# Antibody design against the ThaH carrier domain

The target is the carrier domain of polyketide synthase ThaH from Burkholderia thailandensis: GLVGGLEGEVLALWRETLKVGDIGPTDGFFDAGGDSILAVALAARIEQRFGVTFSATTLFKYACVRDIAGYIASAE

The starting binder is an antibody Fv: VH: QVQLQQPGAELVKPGASVRLSCKASGYTFTSKLMYWVRQRPGQGLQSIGGINPKFGATNFNERFKTKATLTVDKSSSIAYLQLNSLTSEDSAVYYCTRGRYIYYGLLYVYWGQGTLVTVSA VL: DIQMTQTTSSLSASLGDRVTISCRASQDIDNYLNWYQQKPDGTVKLLIYYASRLHSGVSSRFSGSGSGTDYSLTIKNLEQEDIATYFCQQDFPYLGTFGGGTKLEIK

The predicted pose of the binder on its target:
Amino acid sequence: GLVGGLEGEVLALWRETLKVGDIGPTDGFFDAGGDSILAVALAARIEQRFGVTFSATTLFKYACVRDIAGYIASAE
Amino acid sequence: QVQLQQPGAELVKPGASVRLSCKASGYTFTSKLMYWVRQRPGQGLQSIGGINPKFGATNFNERFKTKATLTVDKSSSIAYLQLNSLTSEDSAVYYCTRGRYIYYGLLYVYWGQGTLVTVSA
Amino acid sequence: DIQMTQTTSSLSASLGDRVTISCRASQDIDNYLNWYQQKPDGTVKLLIYYASRLHSGVSSRFSGSGSGTDYSLTIKNLEQEDIATYFCQQDFPYLGTFGGGTKLEIK
């Protein structure tokens, strides 16, 4: 379905970081080909784009687009 | 109370640049994103772009990428919009607004009063 | 770009009336639509988000509805303070597009 709102924003950033196009909102970052270097890069981009505190270790707990979107929305 | 204070008006000449200010108070300036919106006379609102005051990272509406520059002064809690190579088409009211991400989108919750920019020979 | 169309640019009604303001998107936006109120003095206020959800502190006289490409804002029991221009805004993608606005006047 349509991936809009915050999920859509996060998904776009994921695709930019991982350089892949066929990721869904429930796909795990590490299962989709992420590694620790890309995790640091993604975490920095999330923090800069959305104005929330977000680290690579945060990605362990919130490992998919949907979970990341929930984290960002709750951080306000 | 969150407040975003903007000067009321700026009169500028074609070809010049102008830097518009937005003084934030009532919250931690570096913890929230700041956005800018334009309203030309008799027209609707247009999103310009936003800035993360903590890092200086910016994101722009495509049509404003070369027209606008966003910066901040963290120590003074002021966000700036610089407009370059002004023409009469840039005459408008320019608002700063604090954006808040929720699950269902990006909400512009707190707004400045707007600065009327008039570009006149 | 997703275009947002408010075909009615101005609208006149009486105190106590119920009015409906329409907004159409150029493609399905799946309820990612907000409504903003701009008072005559220029102050702007968020009213409705995600098509139908009332923002905190906004009067229950305001409601939003619609789906797909067609959305509307309804104001019940029109009051003098409702004199304003109302803008819809699609909220996908980031930095989304506003409609042209509908100016509401009270007779």

The site includes the target's glycine-rich stretch from Leu2 to Gly5, the helical residues Leu6, Glu7 and Glu9, a helix end from Glu47 to Gly51, and Ala69 and Glu76 toward the C terminus. Binder residues are marked VH or VL, and numbering runs sequentially along each chain.

Nothing here is measured in an experiment: both the structures and the effects on binding are computed predictions. Each candidate is made from, and compared with, the best design so far, called the template.

## The light-chain loops and CDR-H3

VL Tyr32 lies against target Gly4 and Gly5. What does VL Y32E do?

Prediction: The candidate ranks worse, and the template stays. The model cannot place it reliably on the target. Glycines leave their backbone exposed, and a flat ring probably covers that surface better than a charged carboxylate.

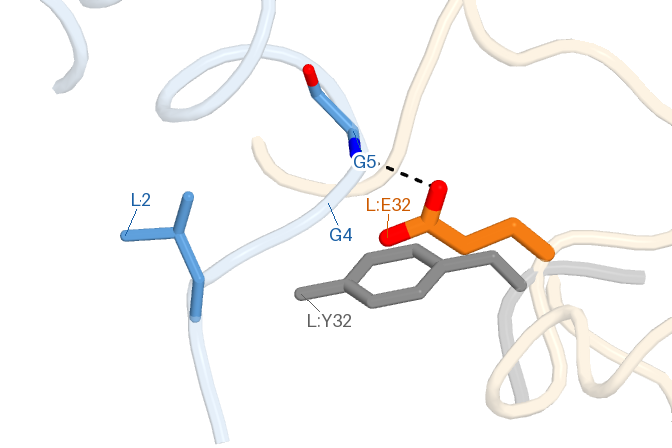
VL Y32E beside target Leu2, Gly4 and Gly5, with the old side chain gray, the new one orange and the target's residues blue. Only one of the repeated predictions is pictured each time, with dashes for its possible hydrogen bonds; some don't hold up in repeat predictions, and the text doesn't count them.

VH Val109 has no steady target contact, and VL Asp91 only grazes target Gly5. What happens when VH V109T and VL D91S are made together?

Prediction: Predicted affinity increases, and both mutations enter the template. Neither new residue holds a target contact, but VL Tyr32 gains a hydrogen bond to the backbone of target Gly5, and VL Phe92 trades target Leu2 for Glu9. The benefit may come from how the loops settle, and it cannot be assigned to either mutation alone.

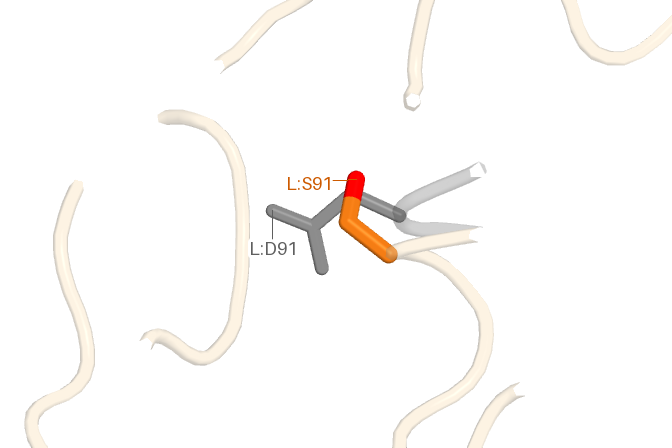
VL D91S, with no target residue close enough to be drawn.

VH Ile102 brushes target Leu6 and Ala73. How does VH I102W fare?

Prediction: It ranks far worse and is dropped. No dependable bound arrangement emerges. One possibility is that the bulky indole does not fit, since light contact need not mean spare room.

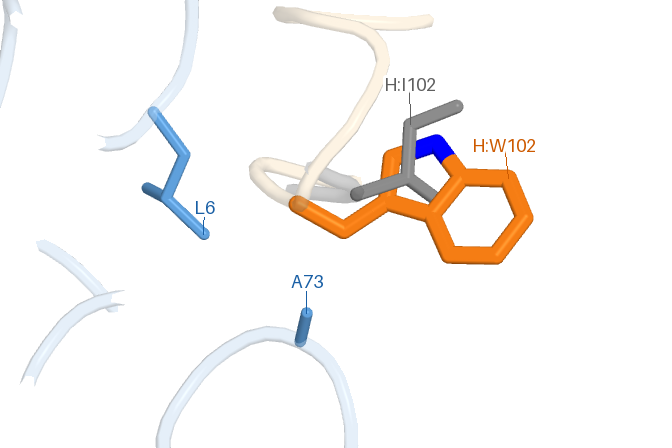
VH I102W laid onto the earlier design's pose, with target Leu6 and Ala73.

VL Tyr94 rests against target Glu9 and Arg49, and its backbone hydrogen-bonds to that glutamate. What follows from VL Y94E?

Prediction: The candidate is predicted to bind far more weakly, so the tyrosine stays. Its position on the target is uncertain. Losing the ring's broad surface is a likely cause, perhaps compounded by repulsion from target Glu9.

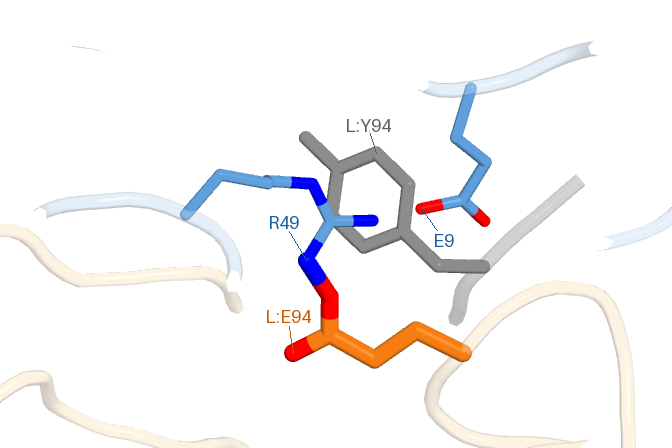
VL Y94E with target Glu9 and Arg49.

## Around target Glu9 and the helix ending at Phe50

VH Tyr35, in CDR-H1, makes no lasting contact with the target. Does VH Y35E change anything?

Prediction: It is inferior by the score and is set aside. The glutamate makes no lasting contact either. Elsewhere, VH Asn52 loses its packing against target Gln48, VL Tyr94 leaves target Arg49, and VL Tyr32 loses its hydrogen bond to target Gly5. In return, VH Lys32 bonds to the backbone of target Glu76, and VL Phe92 regains target Leu2. The old ring may help position the residues that do touch the target.

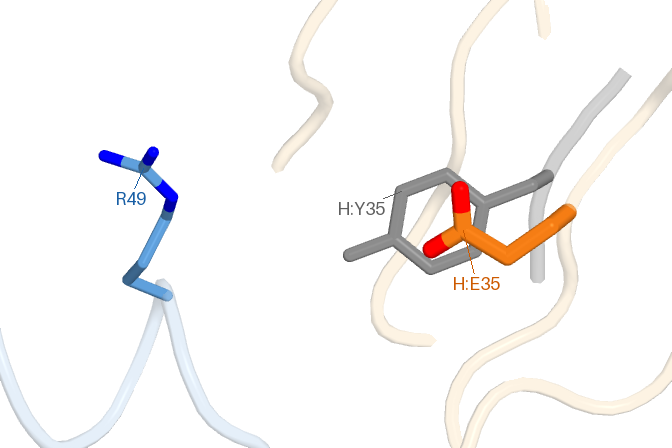
VH Y35E with target Arg49.

VL Pro93, in CDR-L3, just reaches target Glu9. What is the effect of VL P93E?

Prediction: This candidate is predicted to bind better and becomes the template. The glutamate has no steady target contact. VH Tyr101 gains packing and a hydrogen bond with target Glu9, and VL Phe92 picks up target Leu2 while releasing Gly5. Hydrogen bonds from VH Tyr103 to target Leu6 and from VL Tyr32 to target Gly5 disappear. These mixed changes do not clearly explain the gain.

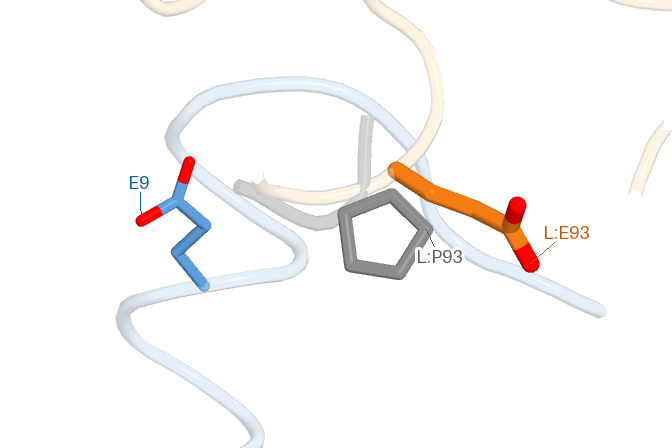
VL P93E with target Glu9.

VH Leu33 sits against target Phe50. How does VH L33Y compare?

Prediction: Predicted affinity decreases sharply, and leucine is retained. The model finds no convincing placement for the candidate. Leucine seems to match this hydrophobic spot in size and shape, which a longer, rigid ring with a polar tip may not.

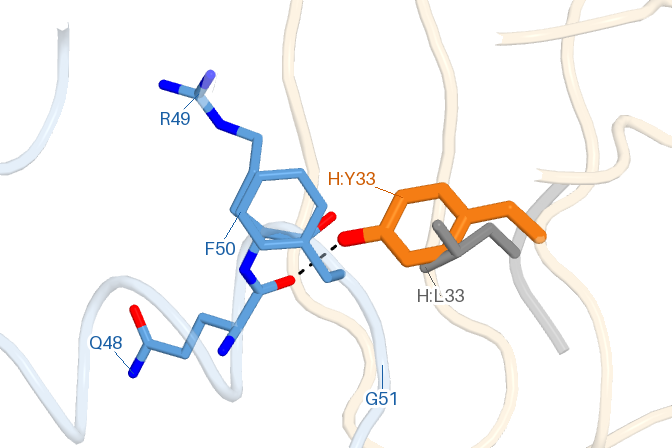
VH L33Y with target Gln48, Arg49, Phe50 and Gly51.

VH Tyr101, in CDR-H3, contacts target Leu6, Glu9 and Phe50 and hydrogen-bonds to the glutamate. What does VH Y101R bring?

Prediction: It ranks far worse and is not kept. Arginine preserves the packing, reaches target Glu76, forms a salt bridge with target Glu9 and bonds to the backbone of target Arg49. VH Tyr103 also recovers its backbone bond with target Leu6. However, the new positive charge lies close to that of target Arg49. Repulsion, together with the cost of burying a charge beside hydrophobic residues, may outweigh the added contacts.

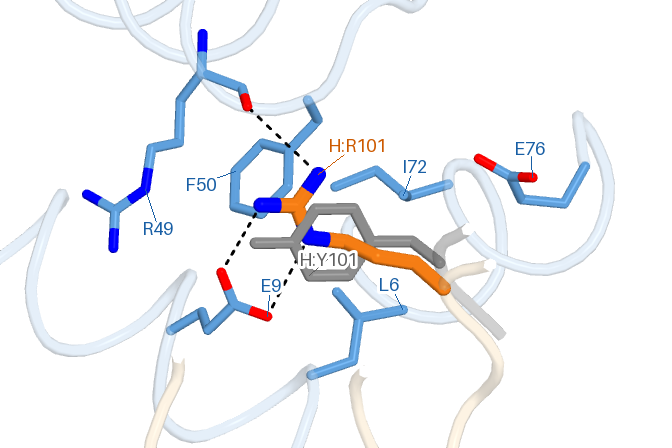
VH Y101R with target Leu6, Glu9, Arg49, Phe50, Ile72 and Glu76.

VH Ala57, in CDR-H2, lightly touches target Gln48. Where does VH A57S rank?

Prediction: It ranks about the same, and the template is unchanged. The new hydroxyl bonds to the backbone of target Gln48, while VH Lys32 loses its salt bridge with target Glu76. The two may offset each other, or both may be worth little in competition with water.

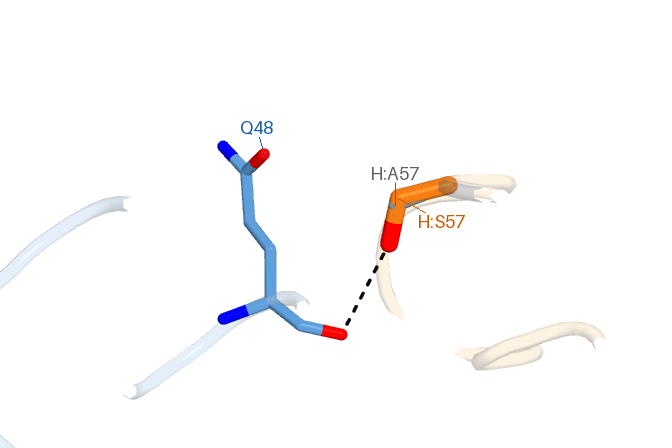
VH A57S with target Gln48.

VH Tyr101 still lies against target Leu6, Glu9 and Phe50, with its hydrogen bond to the glutamate. What about VH Y101P?

Prediction: The candidate is predicted to bind more tightly and is the new template. Proline keeps only the contact with target Phe50, but VH Tyr103 regains its backbone bond with target Leu6, and VL Tyr94 now also meets target Phe50. Proline restricts the backbone and may hold CDR-H3 in a useful shape. Arginine restores the same bond, so being compact and uncharged probably matters too.

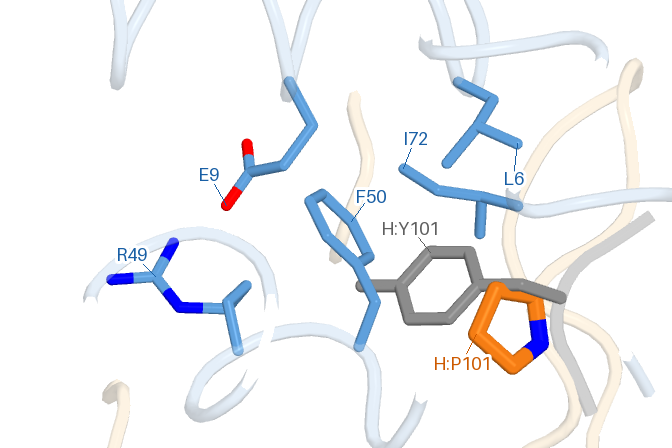
VH Y101P with target Leu6, Glu9, Arg49, Phe50 and Ile72.

## CDR-H3, CDR-H1 and CDR-L1

VH Tyr104 makes only glancing contact with target Gly5. What comes of VH Y104K?

Prediction: It is predicted to bind worse and is discarded. Lysine touches target Gly5 just as lightly, while VH Pro101 gains contact with target Ile72 and VL Tyr94 with target Leu6. The contacts do not account for the decline.

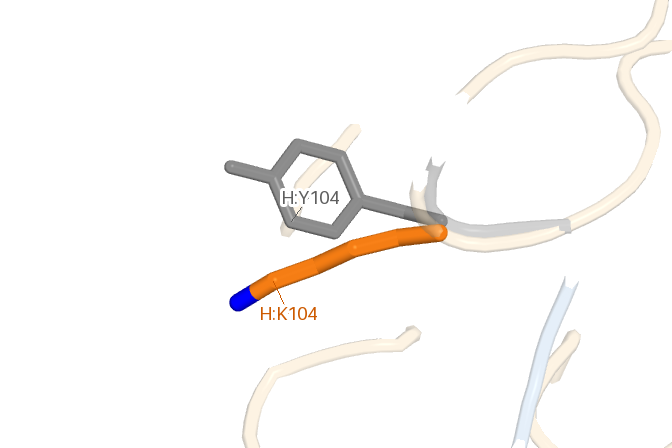
VH Y104K, with no target residue near enough to show.

VH Leu33 remains in contact with target Phe50. How does the design respond to VH L33S?

Prediction: The candidate is far inferior by the score, so leucine stays. Serine loses target Phe50 and merely skims Arg49, although VH Pro101 gains target Ile72. Taken with the tyrosine result, this suggests that the position needs a medium-sized hydrophobic side chain.

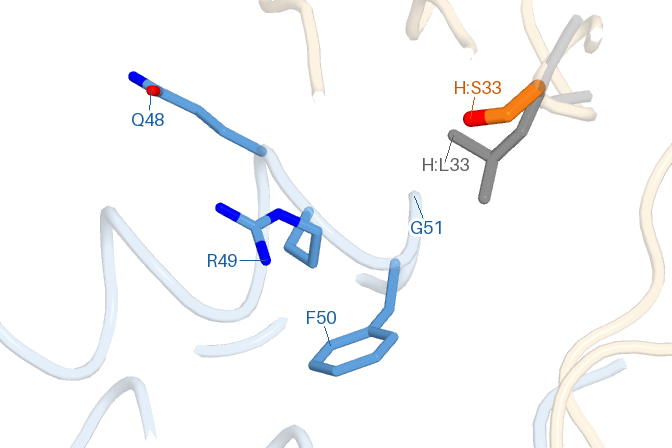
VH L33S with target Gln48, Arg49, Phe50 and Gly51.

VH Ser31 has faint contact with target Gly51. What does VH S31T do?

Prediction: Predicted affinity is essentially unchanged, and the template keeps serine. Threonine makes the same faint contact, so its extra methyl group apparently finds nothing to engage.

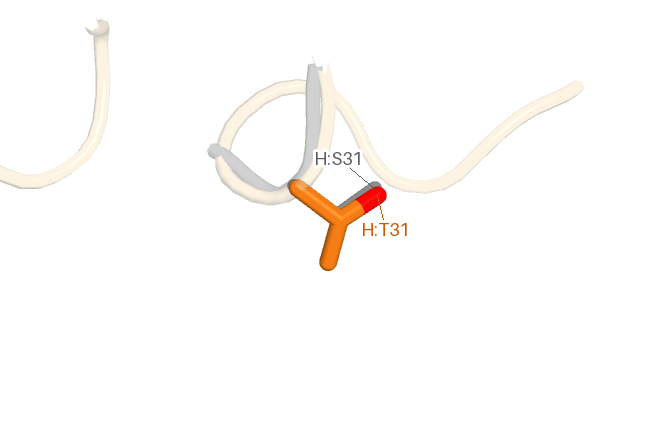
VH S31T, with no target residue within drawing range.

VL Asn31 has no persistent partner on the target. How does VL N31G fare?

Prediction: It ranks about level with the template and is not carried forward. Glycine has no partner either, which suggests that this side chain contributes little.

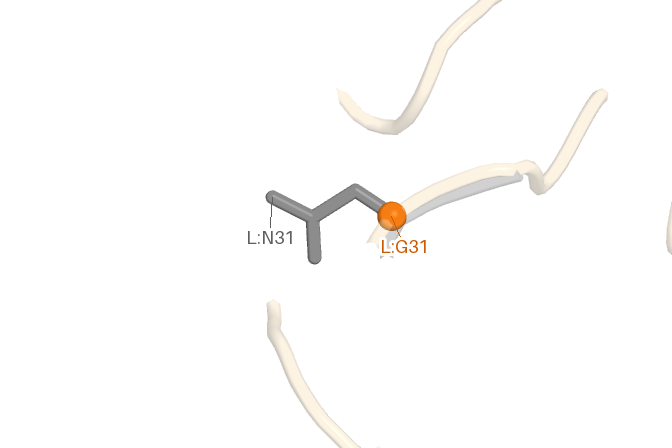
VL N31G, with no target residue close enough to appear.

## Facing the target's helices

VH Asn52 hydrogen-bonds to the backbone of target Glu47 and Gln48 and rests against the latter. VH Tyr103 shares a backbone bond with target Leu6, hydrogen-bonds to target Glu7, and lies against target Glu7 and Ala69. What happens with VH N52R plus VH Y103P?

Prediction: The pair ranks far worse, and neither mutation is kept. The complex cannot be modelled with confidence. Arginine may be too long to reproduce asparagine's bonds, and proline lacks both the aromatic ring and a backbone NH. Either mutation, or both, could be responsible.

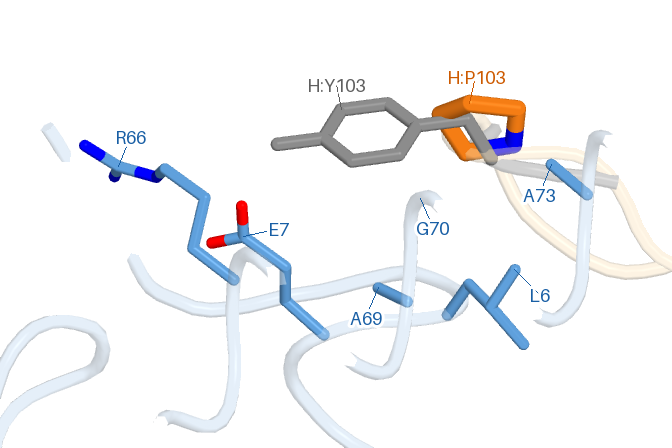
VH Y103P with target Leu6, Glu7, Arg66, Ala69, Gly70 and Ala73.

VH Tyr103 holds those same contacts with target Leu6, Glu7 and Ala69 in the template. What is the effect of VH Y103R alone?

Prediction: Predicted affinity decreases greatly, and tyrosine remains. Only the backbone bond with target Leu6 survives at this position, and no salt bridge forms with target Glu7. The tyrosine side chain probably supplies a fit across the helices that opposite charge cannot replace.

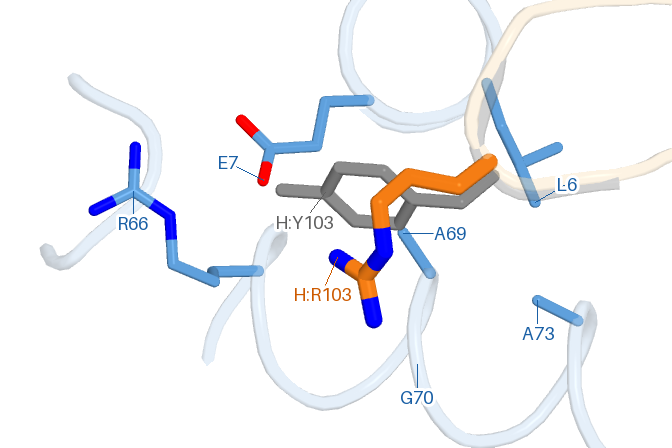
VH Y103R with target Leu6, Glu7, Arg66, Ala69, Gly70 and Ala73.

VL Tyr94 now lies against target Glu9 and Phe50. How does VL Y94L compare?

Prediction: It is predicted to bind far worse, and the template stands. Leucine keeps target Glu9 but loses Phe50. Since both glutamate and leucine fare poorly here, the ring's reach and flat shape seem to matter more than hydrophobicity alone.

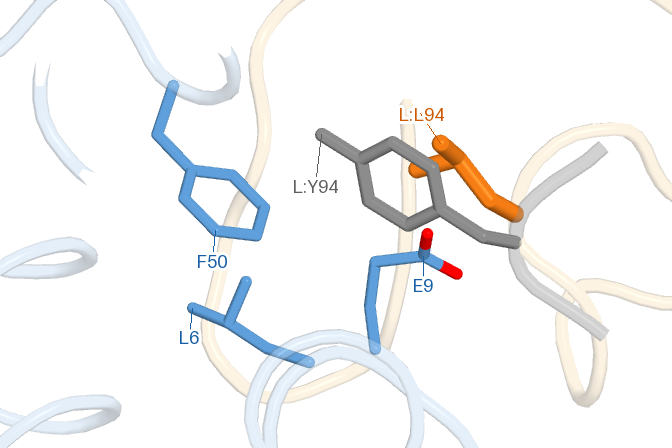
VL Y94L with target Leu6, Glu9 and Phe50.

## The whole interface

The best design carries VH Y101P, VH V109T, VL D91S and VL P93E. It ranks far better than the starting antibody, and its interface is predicted with confidence.

Its sequence is: VH: QVQLQQPGAELVKPGASVRLSCKASGYTFTSKLMYWVRQRPGQGLQSIGGINPKFGATNFNERFKTKATLTVDKSSSIAYLQLNSLTSEDSAVYYCTRGRPIYYGLLYTYWGQGTLVTVSA VL: DIQMTQTTSSLSASLGDRVTISCRASQDIDNYLNWYQQKPDGTVKLLIYYASRLHSGVSSRFSGSGSGTDYSLTIKNLEQEDIATYFCQQSFEYLGTFGGGTKLEIK

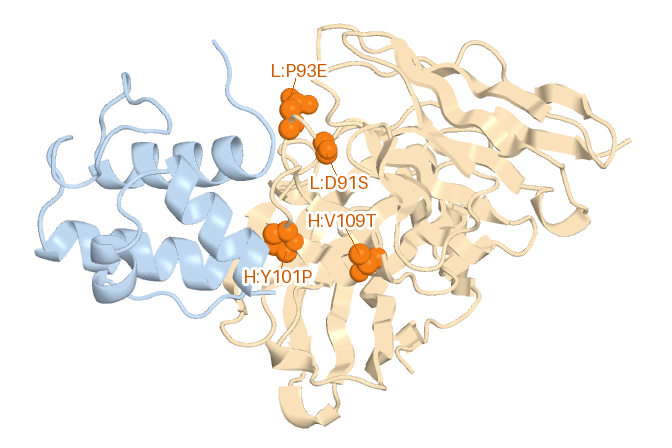
The final complex, with the target pale blue, the binder pale orange and the side chains that differ from the start as orange spheres.

The predictions favor a binder that surrounds target Phe50 with well-fitted side chains: a medium-sized aliphatic one at VH 33, a compact proline at VH 101 and an aromatic ring at VL 94. They also favor tyrosine at VH 103, against target Glu7 and Ala69, and at VL 32, over the target's glycine-rich loop.

In the final model, VL Phe92 also covers that loop, while VH Asn52, Phe55, Ala57 and Asn59 meet target Glu47 to Arg49. Their individual importance is less clear. Away from direct contact, the predictions favor VL Glu93, the pairing of VL Ser91 with VH Thr109, and keeping VH Tyr35 and Tyr104.

They disfavor extra bulk at VH 102, a much larger or smaller residue at VH 33, and charged replacements for the tyrosines tested, even where an opposite charge on the target lies nearby.